Side-chain changes in a helical minibinder against a bacterial nucleotidyltransferase domain

The starting design is a three-helix minibinder that rests its first and third helices against a bacterial polymerase beta nucleotidyltransferase domain-containing protein.

Target sequence: MATVPDPVNYSVQRFLAALRQRVQTAYLYGSQVRGTATEWSDIDVAVVSLDFSADLFEERLRLMRLAAQIDDRIEPHPFTPEDFNDTDPLVSEIRRTGVRIA

Starting design: DRRRRARRIDILDFFRRIIKRFIRRAARSDDSEREEVRKEAIDAFESMMKEVAESGDPDPRYYEYFYFTAERAARRIARRA

Modelled complex:
């Protein structure tokens, strides 16, 4: 299927394509995958890349600025592969309930 | 400095949860209530800025995150009004 019928997926794929970092993996999570999303909900996107620096605070801000140019509902959460581990409760949630989108 | 990095992330996530609560209230509200929710979200931004200024780690990047998060919420609430 080459068609992208879901506006949320379209926005997320545009966001991922605009990243300067090479994406190792990415997940959609939160209300969008739970089926509880409304037009008011964020689009929670986890991005895992070796190209992110250890300063994930700064990386989050950079991604938020990029997301604002594409779809300001996108709430990006950058991880390095090292930080993307099960000791982080958010990572555990993402691995259990998230939908892999890259 | 893993402990300081973890504390900073917790502060960001806490503010985001507060803002999400305001957005949910706005979604269930009429126009008059929505404007009140918007004002409360602005007050929450100002409160968090005061809290961070009084902390031992007043990083100016908190301002950018709080502002960006609150501004996005305010625009979203205004568009539904």
């Amino acid at each position: 299927m080459a068609t992208v019928p879901d506006p949320v997926n379209y926005s997320v794929q545009r966001f991922l394509a605009a990243l300067r970092q090479r994406v190792q993996t990415a997940y959609l999570y939160g209300s969008q995958v739970r089926g509880t999303a409304t037009e008011w909900s964020d689009i929670d996107v986890a991005v895992v890349s070796l190209d992110f620096s250890a300063d994930l605070f700064e990386e989050r801000l950079r991604l938020m600025r990029l997301a604002a140019q594409i779809d300001d509902r996108i709430e990006p959460h950058p991880f390095t592969p090292e930080d993307f581990n099960d000791t982080d409760p958010l990572v555990s949630e993402i691995r259990r309930t998230g939908v892999r989108i890259a | 400095d893993r402990r300081r990095r973890a504390r900073r992330i917790d502060i960001l996530d806490f503010f985001r949860r507060i803002i999400k609560r305001f957005i949910r209230r706005a979604a269930r509200s009429d126009d008059s209530e929505r404007e009140e929710v918007r004002k409360e979200a602005i007050d929450a931004f100002e409160s968090m800025m005061k809290e961070v200024a009084e902390s031992g780690d007043p990083d100016p990047r908190y301002y950018e995150y709080f502002y960006f998060t609150a501004e996005r919420a305010a625009r979203r609430i205004a568009r539904r009004a």

The binder covers a hydrophobic helical face of the target formed by Phe57, Leu61 and Met64, extends arginines toward the target's Asp42, Asp44, Asp72 and Glu75, and gathers several side chains around the target's loop residue Trp40. All structures and outcomes described here come from computation, and none has been checked by experiment. Each variant makes one change to the binder and is compared with the baseline, the best design up to that point.

(1) The p.Arg80Ala variant ranks worse than the starting design. Near the binder's C-terminus, Arg80 lies against the target's Glu39 and Trp40, forming a salt bridge and a backbone hydrogen bond with Glu39. Alanine can supply neither the charge nor the reach, which may explain the result, although the variant cannot be placed reliably on the target.

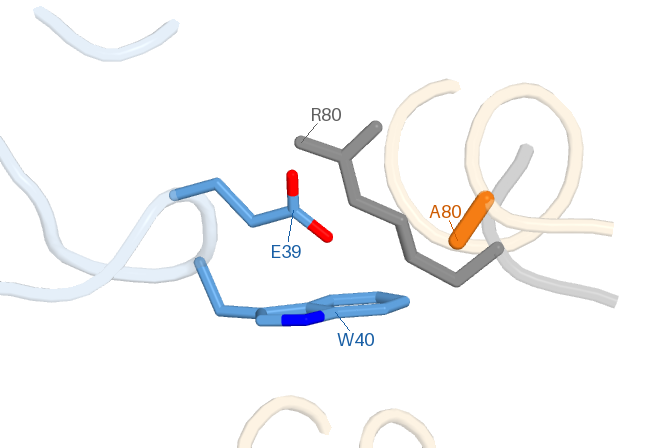
The p.Arg80Ala change beside target Glu39 and Trp40, with the old side chain in gray, the new one in orange and target residues in blue. Each close-up shows one of several predicted models, with close polar atoms joined by dashes; the text follows the consensus of the predictions, so the two can differ.

(2) In the third helix, p.Ile77Phe gives a poorer predicted binder. The original isoleucine touches the target's Trp40. A rigid aromatic ring may be too bulky for that space, but the variant's position is too uncertain to show a clash.

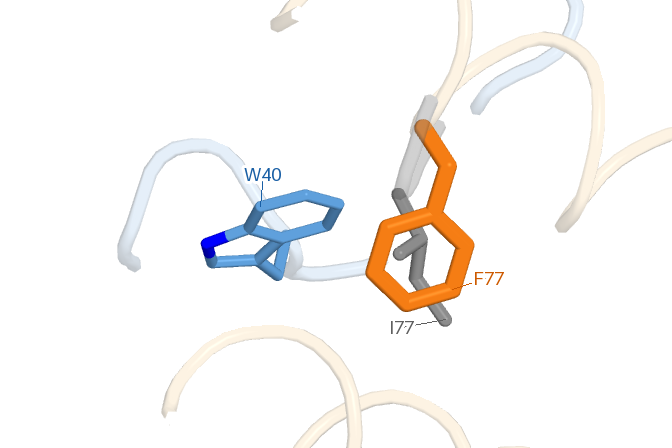
The p.Ile77Phe change beside target Trp40.

(3) The p.Arg34Ala change is predicted to destabilize the complex. Arg34, in the binder's second helix, only grazes the target's Trp40, and the alanine variant yields no dependable binding geometry. So faint a contact does not explain the loss.

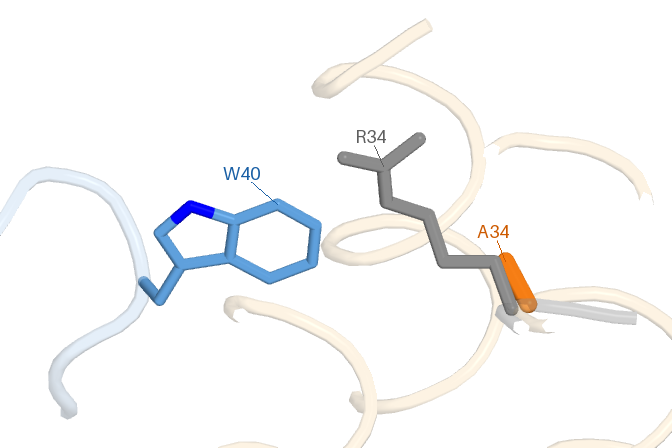
The p.Arg34Ala change near target Trp40, with the variant superimposed on the earlier design's pose.

(4) With p.Ala27Glu, the design ranks better and becomes the new baseline. Alanine at this first-helix position touches only the target's Trp40. Glutamate keeps that contact and also reaches the target's Thr38, resting against it and making a hydrogen bond. Its methylene groups plausibly suit the indole ring while its carboxylate suits the polar threonine. Elsewhere, binder Arg34 settles against Trp40, and binder Arg5 loses its salt bridge to target Asp83.

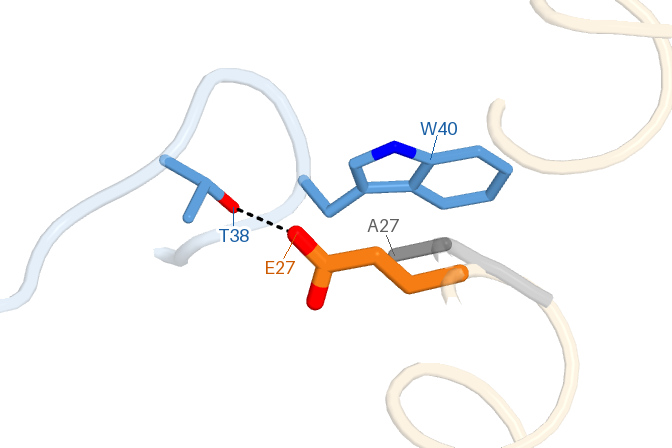
The p.Ala27Glu change beside target Thr38 and Trp40.

(5) Adding p.Arg5Ile is predicted to stabilize the complex greatly, and the baseline now carries Ile5 and Glu27. Arg5, early in the first helix, had been left merely brushing the target's Ala54, whereas isoleucine sits against the target's Asp55. Binder Ile9 gains contact with target Leu56, and binder Tyr65 gains hydrogen bonds to target Arg60 and Glu75, although binder Glu64 no longer touches target Leu61. Replacing a flexible, underused side chain with a compact hydrophobic one may seat the whole binder better.

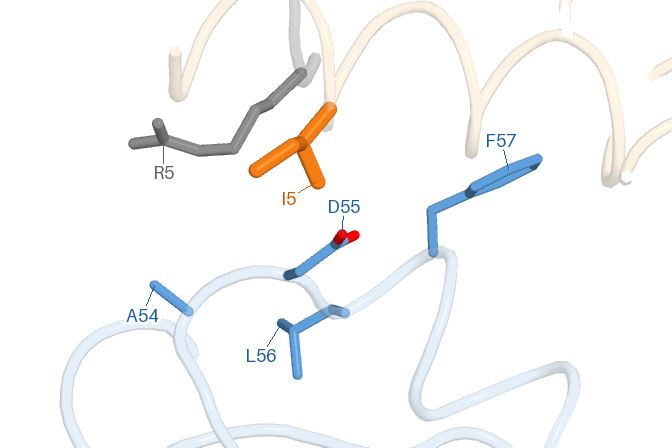
The p.Arg5Ile change beside target Ala54, Asp55, Leu56 and Phe57.

(6) The p.Arg8His variant ranks far worse. Arg8, in the first helix, lies against the target's Phe57, and arginine can meet an aromatic ring with either its aliphatic stem or its flat guanidinium group. The shorter, mostly neutral histidine may not reproduce this, though no trustworthy pose is available to confirm it.

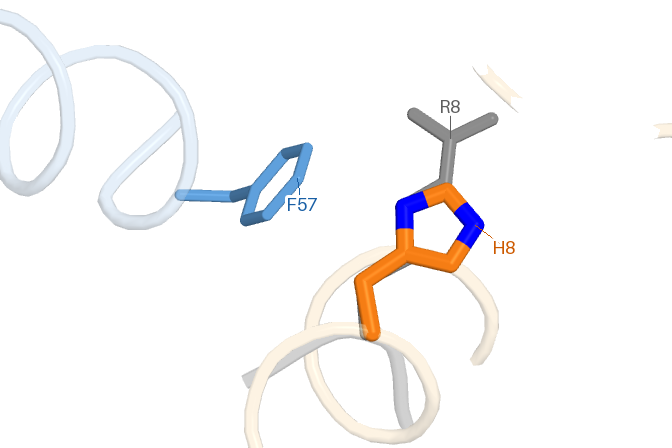
The p.Arg8His change beside target Phe57.

(7) At the next position, p.Ile9Asn produces a much poorer predicted binder. Isoleucine nestles against the target's Leu56 and Phe57, and asparagine gives up these contacts for a hydrogen bond to the target's Arg60. Further contacts appear from binder Leu12 to target Arg60, from binder Arg72 to the backbone of target Ile74, and from binder Arg76 to target Arg73. These gains apparently cannot repay the loss of hydrophobic packing.

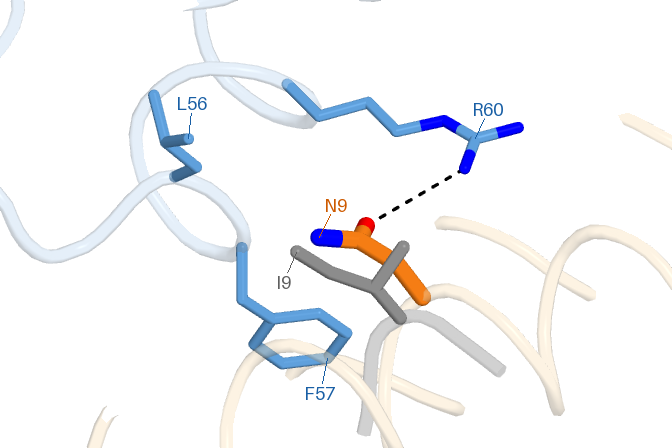
The p.Ile9Asn change beside target Leu56, Phe57 and Arg60.

(8) The p.Arg61Ile change is predicted to destabilize the complex severely. From the third helix, binder Arg61 forms salt bridges with the target's Asp55 and Glu58 while leaning on the target's Phe57 and Leu61. Isoleucine could offer only the nonpolar part of this dual role. That is a likely cause, but the variant's placement is unresolved.

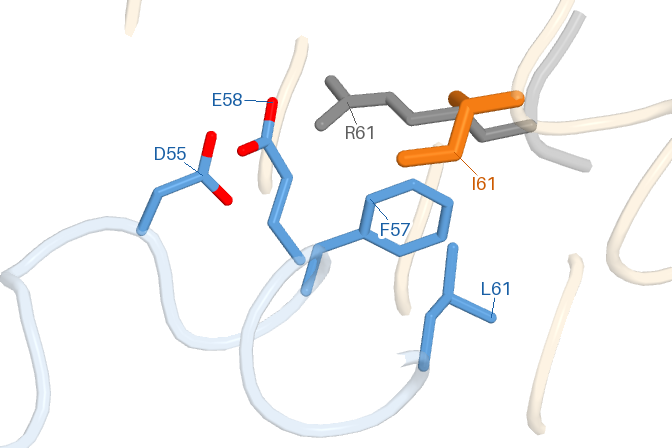
The p.Arg61Ile change beside target Asp55, Phe57, Glu58 and Leu61.

(9) The p.Glu27Asp variant ranks far below the baseline. Aspartate keeps the charge but is one methylene shorter. It loses the hydrogen bond and packing with the target's Thr38 and scarcely meets Trp40, while binder Arg76 picks up contact with target Arg73. The benefit of glutamate over the original alanine therefore seems to depend on reach, since negative charge alone does not reproduce it.

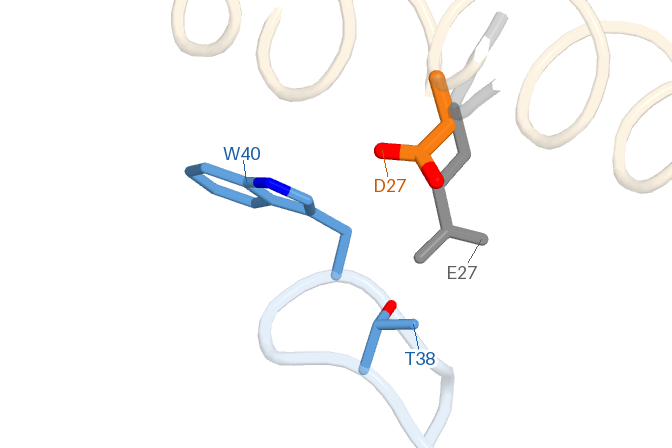
The p.Glu27Asp change beside target Thr38 and Trp40.

(10) A much poorer predicted binder results from p.Arg76Gln. Late in the third helix, Arg76 rests on the target's Trp40, hydrogen-bonds to its backbone and forms a salt bridge with the target's Asp42. Glutamine makes only glancing contact with target Trp40 and Arg73. Although polar, it appears to lack the length and charge needed to engage this loop.

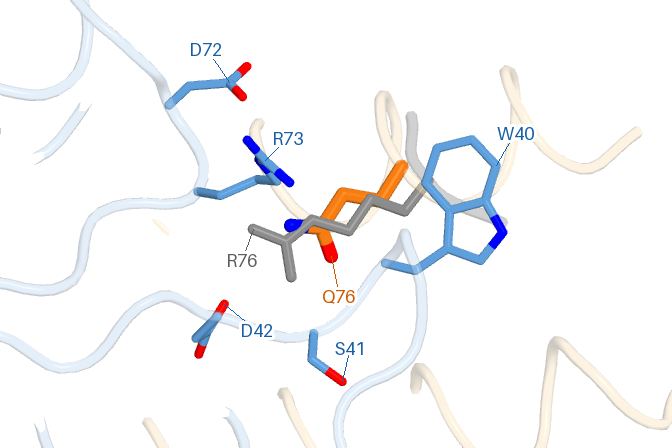
The p.Arg76Gln change beside target Trp40, Ser41, Asp42, Asp72 and Arg73.

(11) One helical turn earlier, p.Arg72Ala ranks far worse. Binder Arg72 touches the target's Asp72, hydrogen-bonds to its backbone and pairs with the target's Glu75. Alanine retains only the packing. Binder Arg76 now bonds to that backbone and touches target Arg73, but the design does not recover, which suggests that the salt bridge to Glu75 matters.

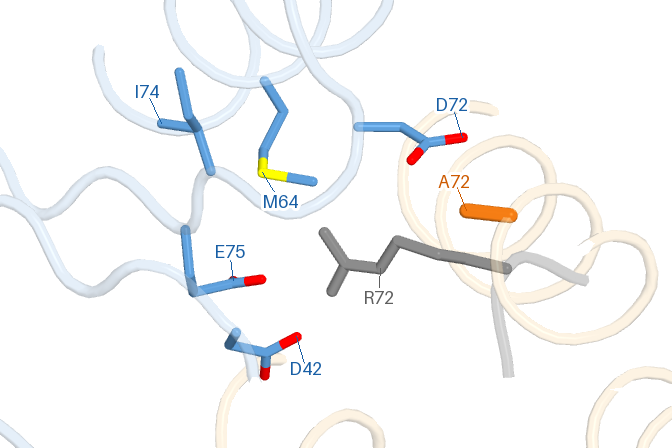
The p.Arg72Ala change beside target Asp42, Met64, Asp72, Ile74 and Glu75.

(12) The p.Glu64Asp change is predicted to destabilize the complex markedly. In the third helix, glutamate both lies along the target's Arg65 and forms a salt bridge with it, whereas aspartate keeps only the salt bridge. Binder Tyr65 also loses its hydrogen bonds to target Arg60 and Glu75, and binder Arg75 its salt bridge to target Asp72, while binder Arg61 gains packing with target Glu58. The shorter side chain may preserve its ion pair at the cost of shifting the helix.

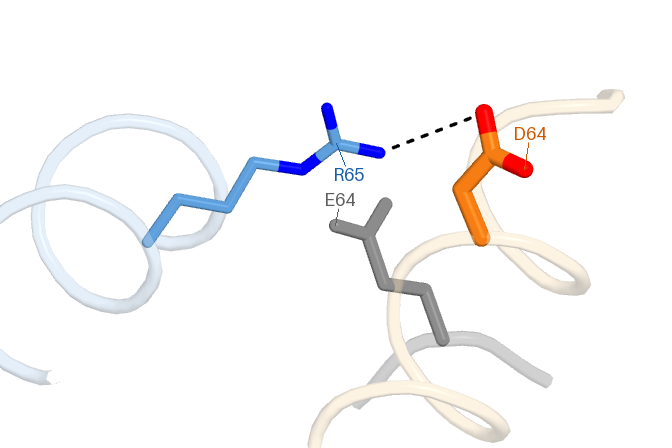
The p.Glu64Asp change beside target Arg65.

(13) The charge reversal p.Arg34Glu ranks far worse. Arg34 only skims the target's Trp40 in this baseline, and glutamate makes no persistent target contact. Binder Ile23 loses touch with Trp40 as binder Arg79 gains it. Direct contacts explain little here. Since alanine also fares worse, the arginine may act indirectly, through the binder's fold or its charge.

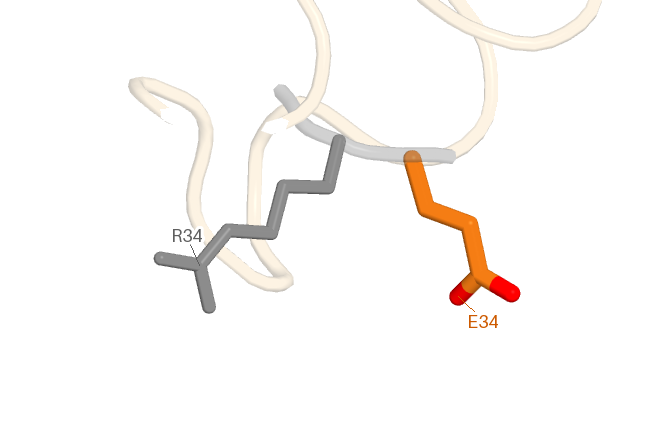
The p.Arg34Glu change, with the old binder superimposed on the new pose and no target residue near enough to be drawn.

(14) With p.Ile5Glu, the design is a much poorer predicted binder. Where isoleucine sits against the target's Asp55, glutamate brings a second negative charge close to it and is probably repelled. Binder Tyr65 loses its hydrogen bonds to target Arg60 and Glu75, and binder Glu64 regains contact with target Leu61. Isoleucine thus outranks both charged residues tried here, consistent with a preference for nonpolar packing.

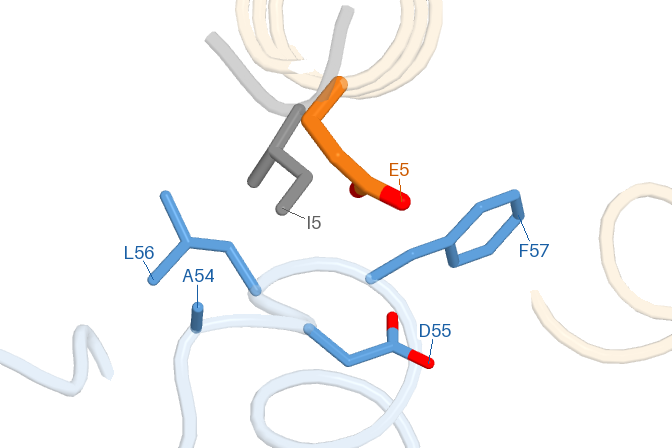
The p.Ile5Glu change beside target Ala54, Asp55, Leu56 and Phe57.

(15) The p.Ala26Phe change is predicted to destabilize the complex strongly. This first-helix alanine fits against the target's Trp40, but phenylalanine finds no lasting target contact. The neighboring binder Glu27 leaves target Thr38 and hydrogen-bonds to Trp40 instead. Binder Arg72 gains a salt bridge to target Asp42, and binder Arg76 a hydrogen bond to the backbone of target Asp72. The rearrangement suggests that the large ring does not fit where the methyl group did.

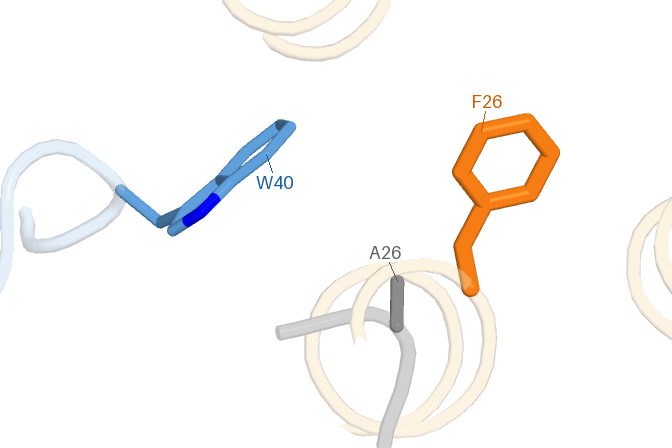
The p.Ala26Phe change beside target Trp40.

(16) The p.Arg76Pro variant ranks far worse. Proline cannot make arginine's bonds to the target's Asp42 and Trp40 backbone, and it tends to disrupt helices. No reliable pose emerges, so these effects cannot be separated, but the glutamine result suggests that losing arginine is costly in itself.

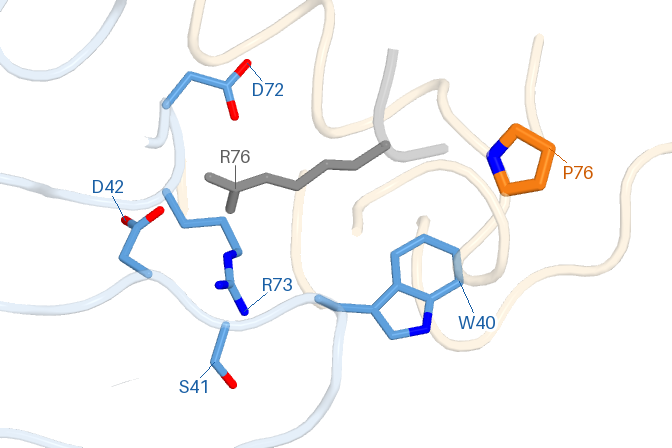
The p.Arg76Pro change near target Trp40, Ser41, Asp42, Asp72 and Arg73, with the variant superimposed on the earlier design's pose.

(17) The p.Arg72Gln change yields a far poorer predicted binder. Glutamine only brushes the target's Ala68 and Asp72, keeping neither arginine's hydrogen bond to the Asp72 backbone nor its salt bridge to target Glu75. Together with the alanine variant, this points to a need for a long, positively charged side chain.

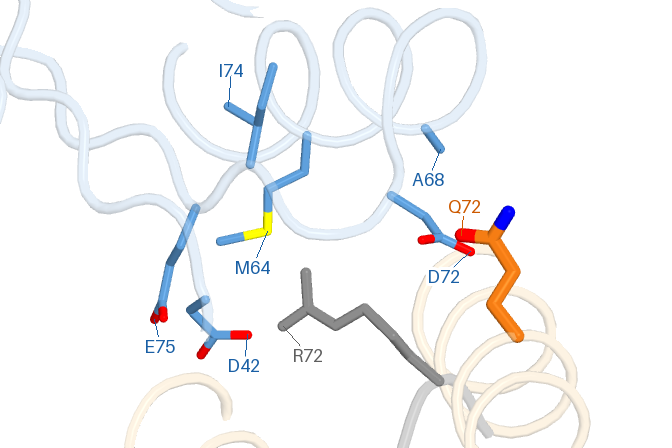
The p.Arg72Gln change beside target Asp42, Met64, Ala68, Asp72, Ile74 and Glu75.

The best design overall is variant 5, which combines p.Arg5Ile with p.Ala27Glu. It ranks far better than the starting design, and its interface is predicted with confidence.

Final design: DRRRIARRIDILDFFRRIIKRFIRRAERSDDSEREEVRKEAIDAFESMMKEVAESGDPDPRYYEYFYFTAERAARRIARRA

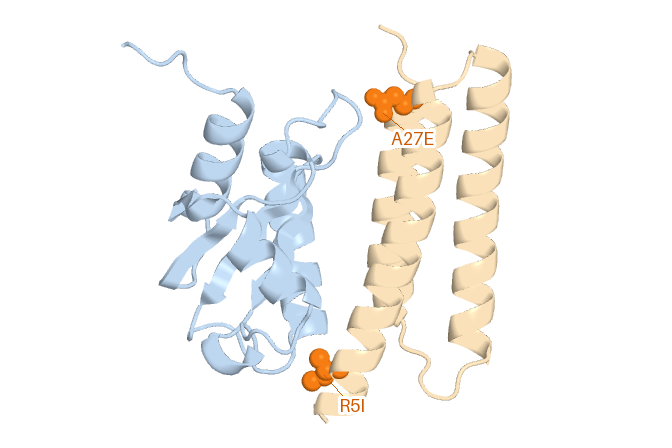
The whole final complex, with the target in pale blue, the binder in pale orange and the side chains that differ from the start as orange spheres.

On the target's surface from Asp55 to Leu61, the predictions favor hydrophobic isoleucines at binder positions 5 and 9, with arginines at 8 and 61 against target Phe57. Binder Leu12, Tyr62, Tyr65 and Phe68 complete the cover of the helical face, and binder Asp13, Arg16 and Arg75 supply salt bridges, although none of these was varied.

At the target's charged sites, the predictions favor long, complementary side chains: binder Arg61 for Asp55 and Glu58, Arg72 for Glu75, Arg76 for Asp42, and Glu64 for Arg65. Around target Trp40 and Thr38, they favor a small alanine at binder position 26 and a full-length glutamate at 27. Binder Arg34, Ile77 and Arg80 are also best retained, although they are not among the final design's main contacts and the latter two were tested only in the starting design.

The predictions disfavor shortening the glutamates at binder positions 27 and 64, neutralizing the bridging arginines, placing an acid beside target Asp55, making position 9 polar, and introducing phenylalanine at 26 or 77 beside target Trp40.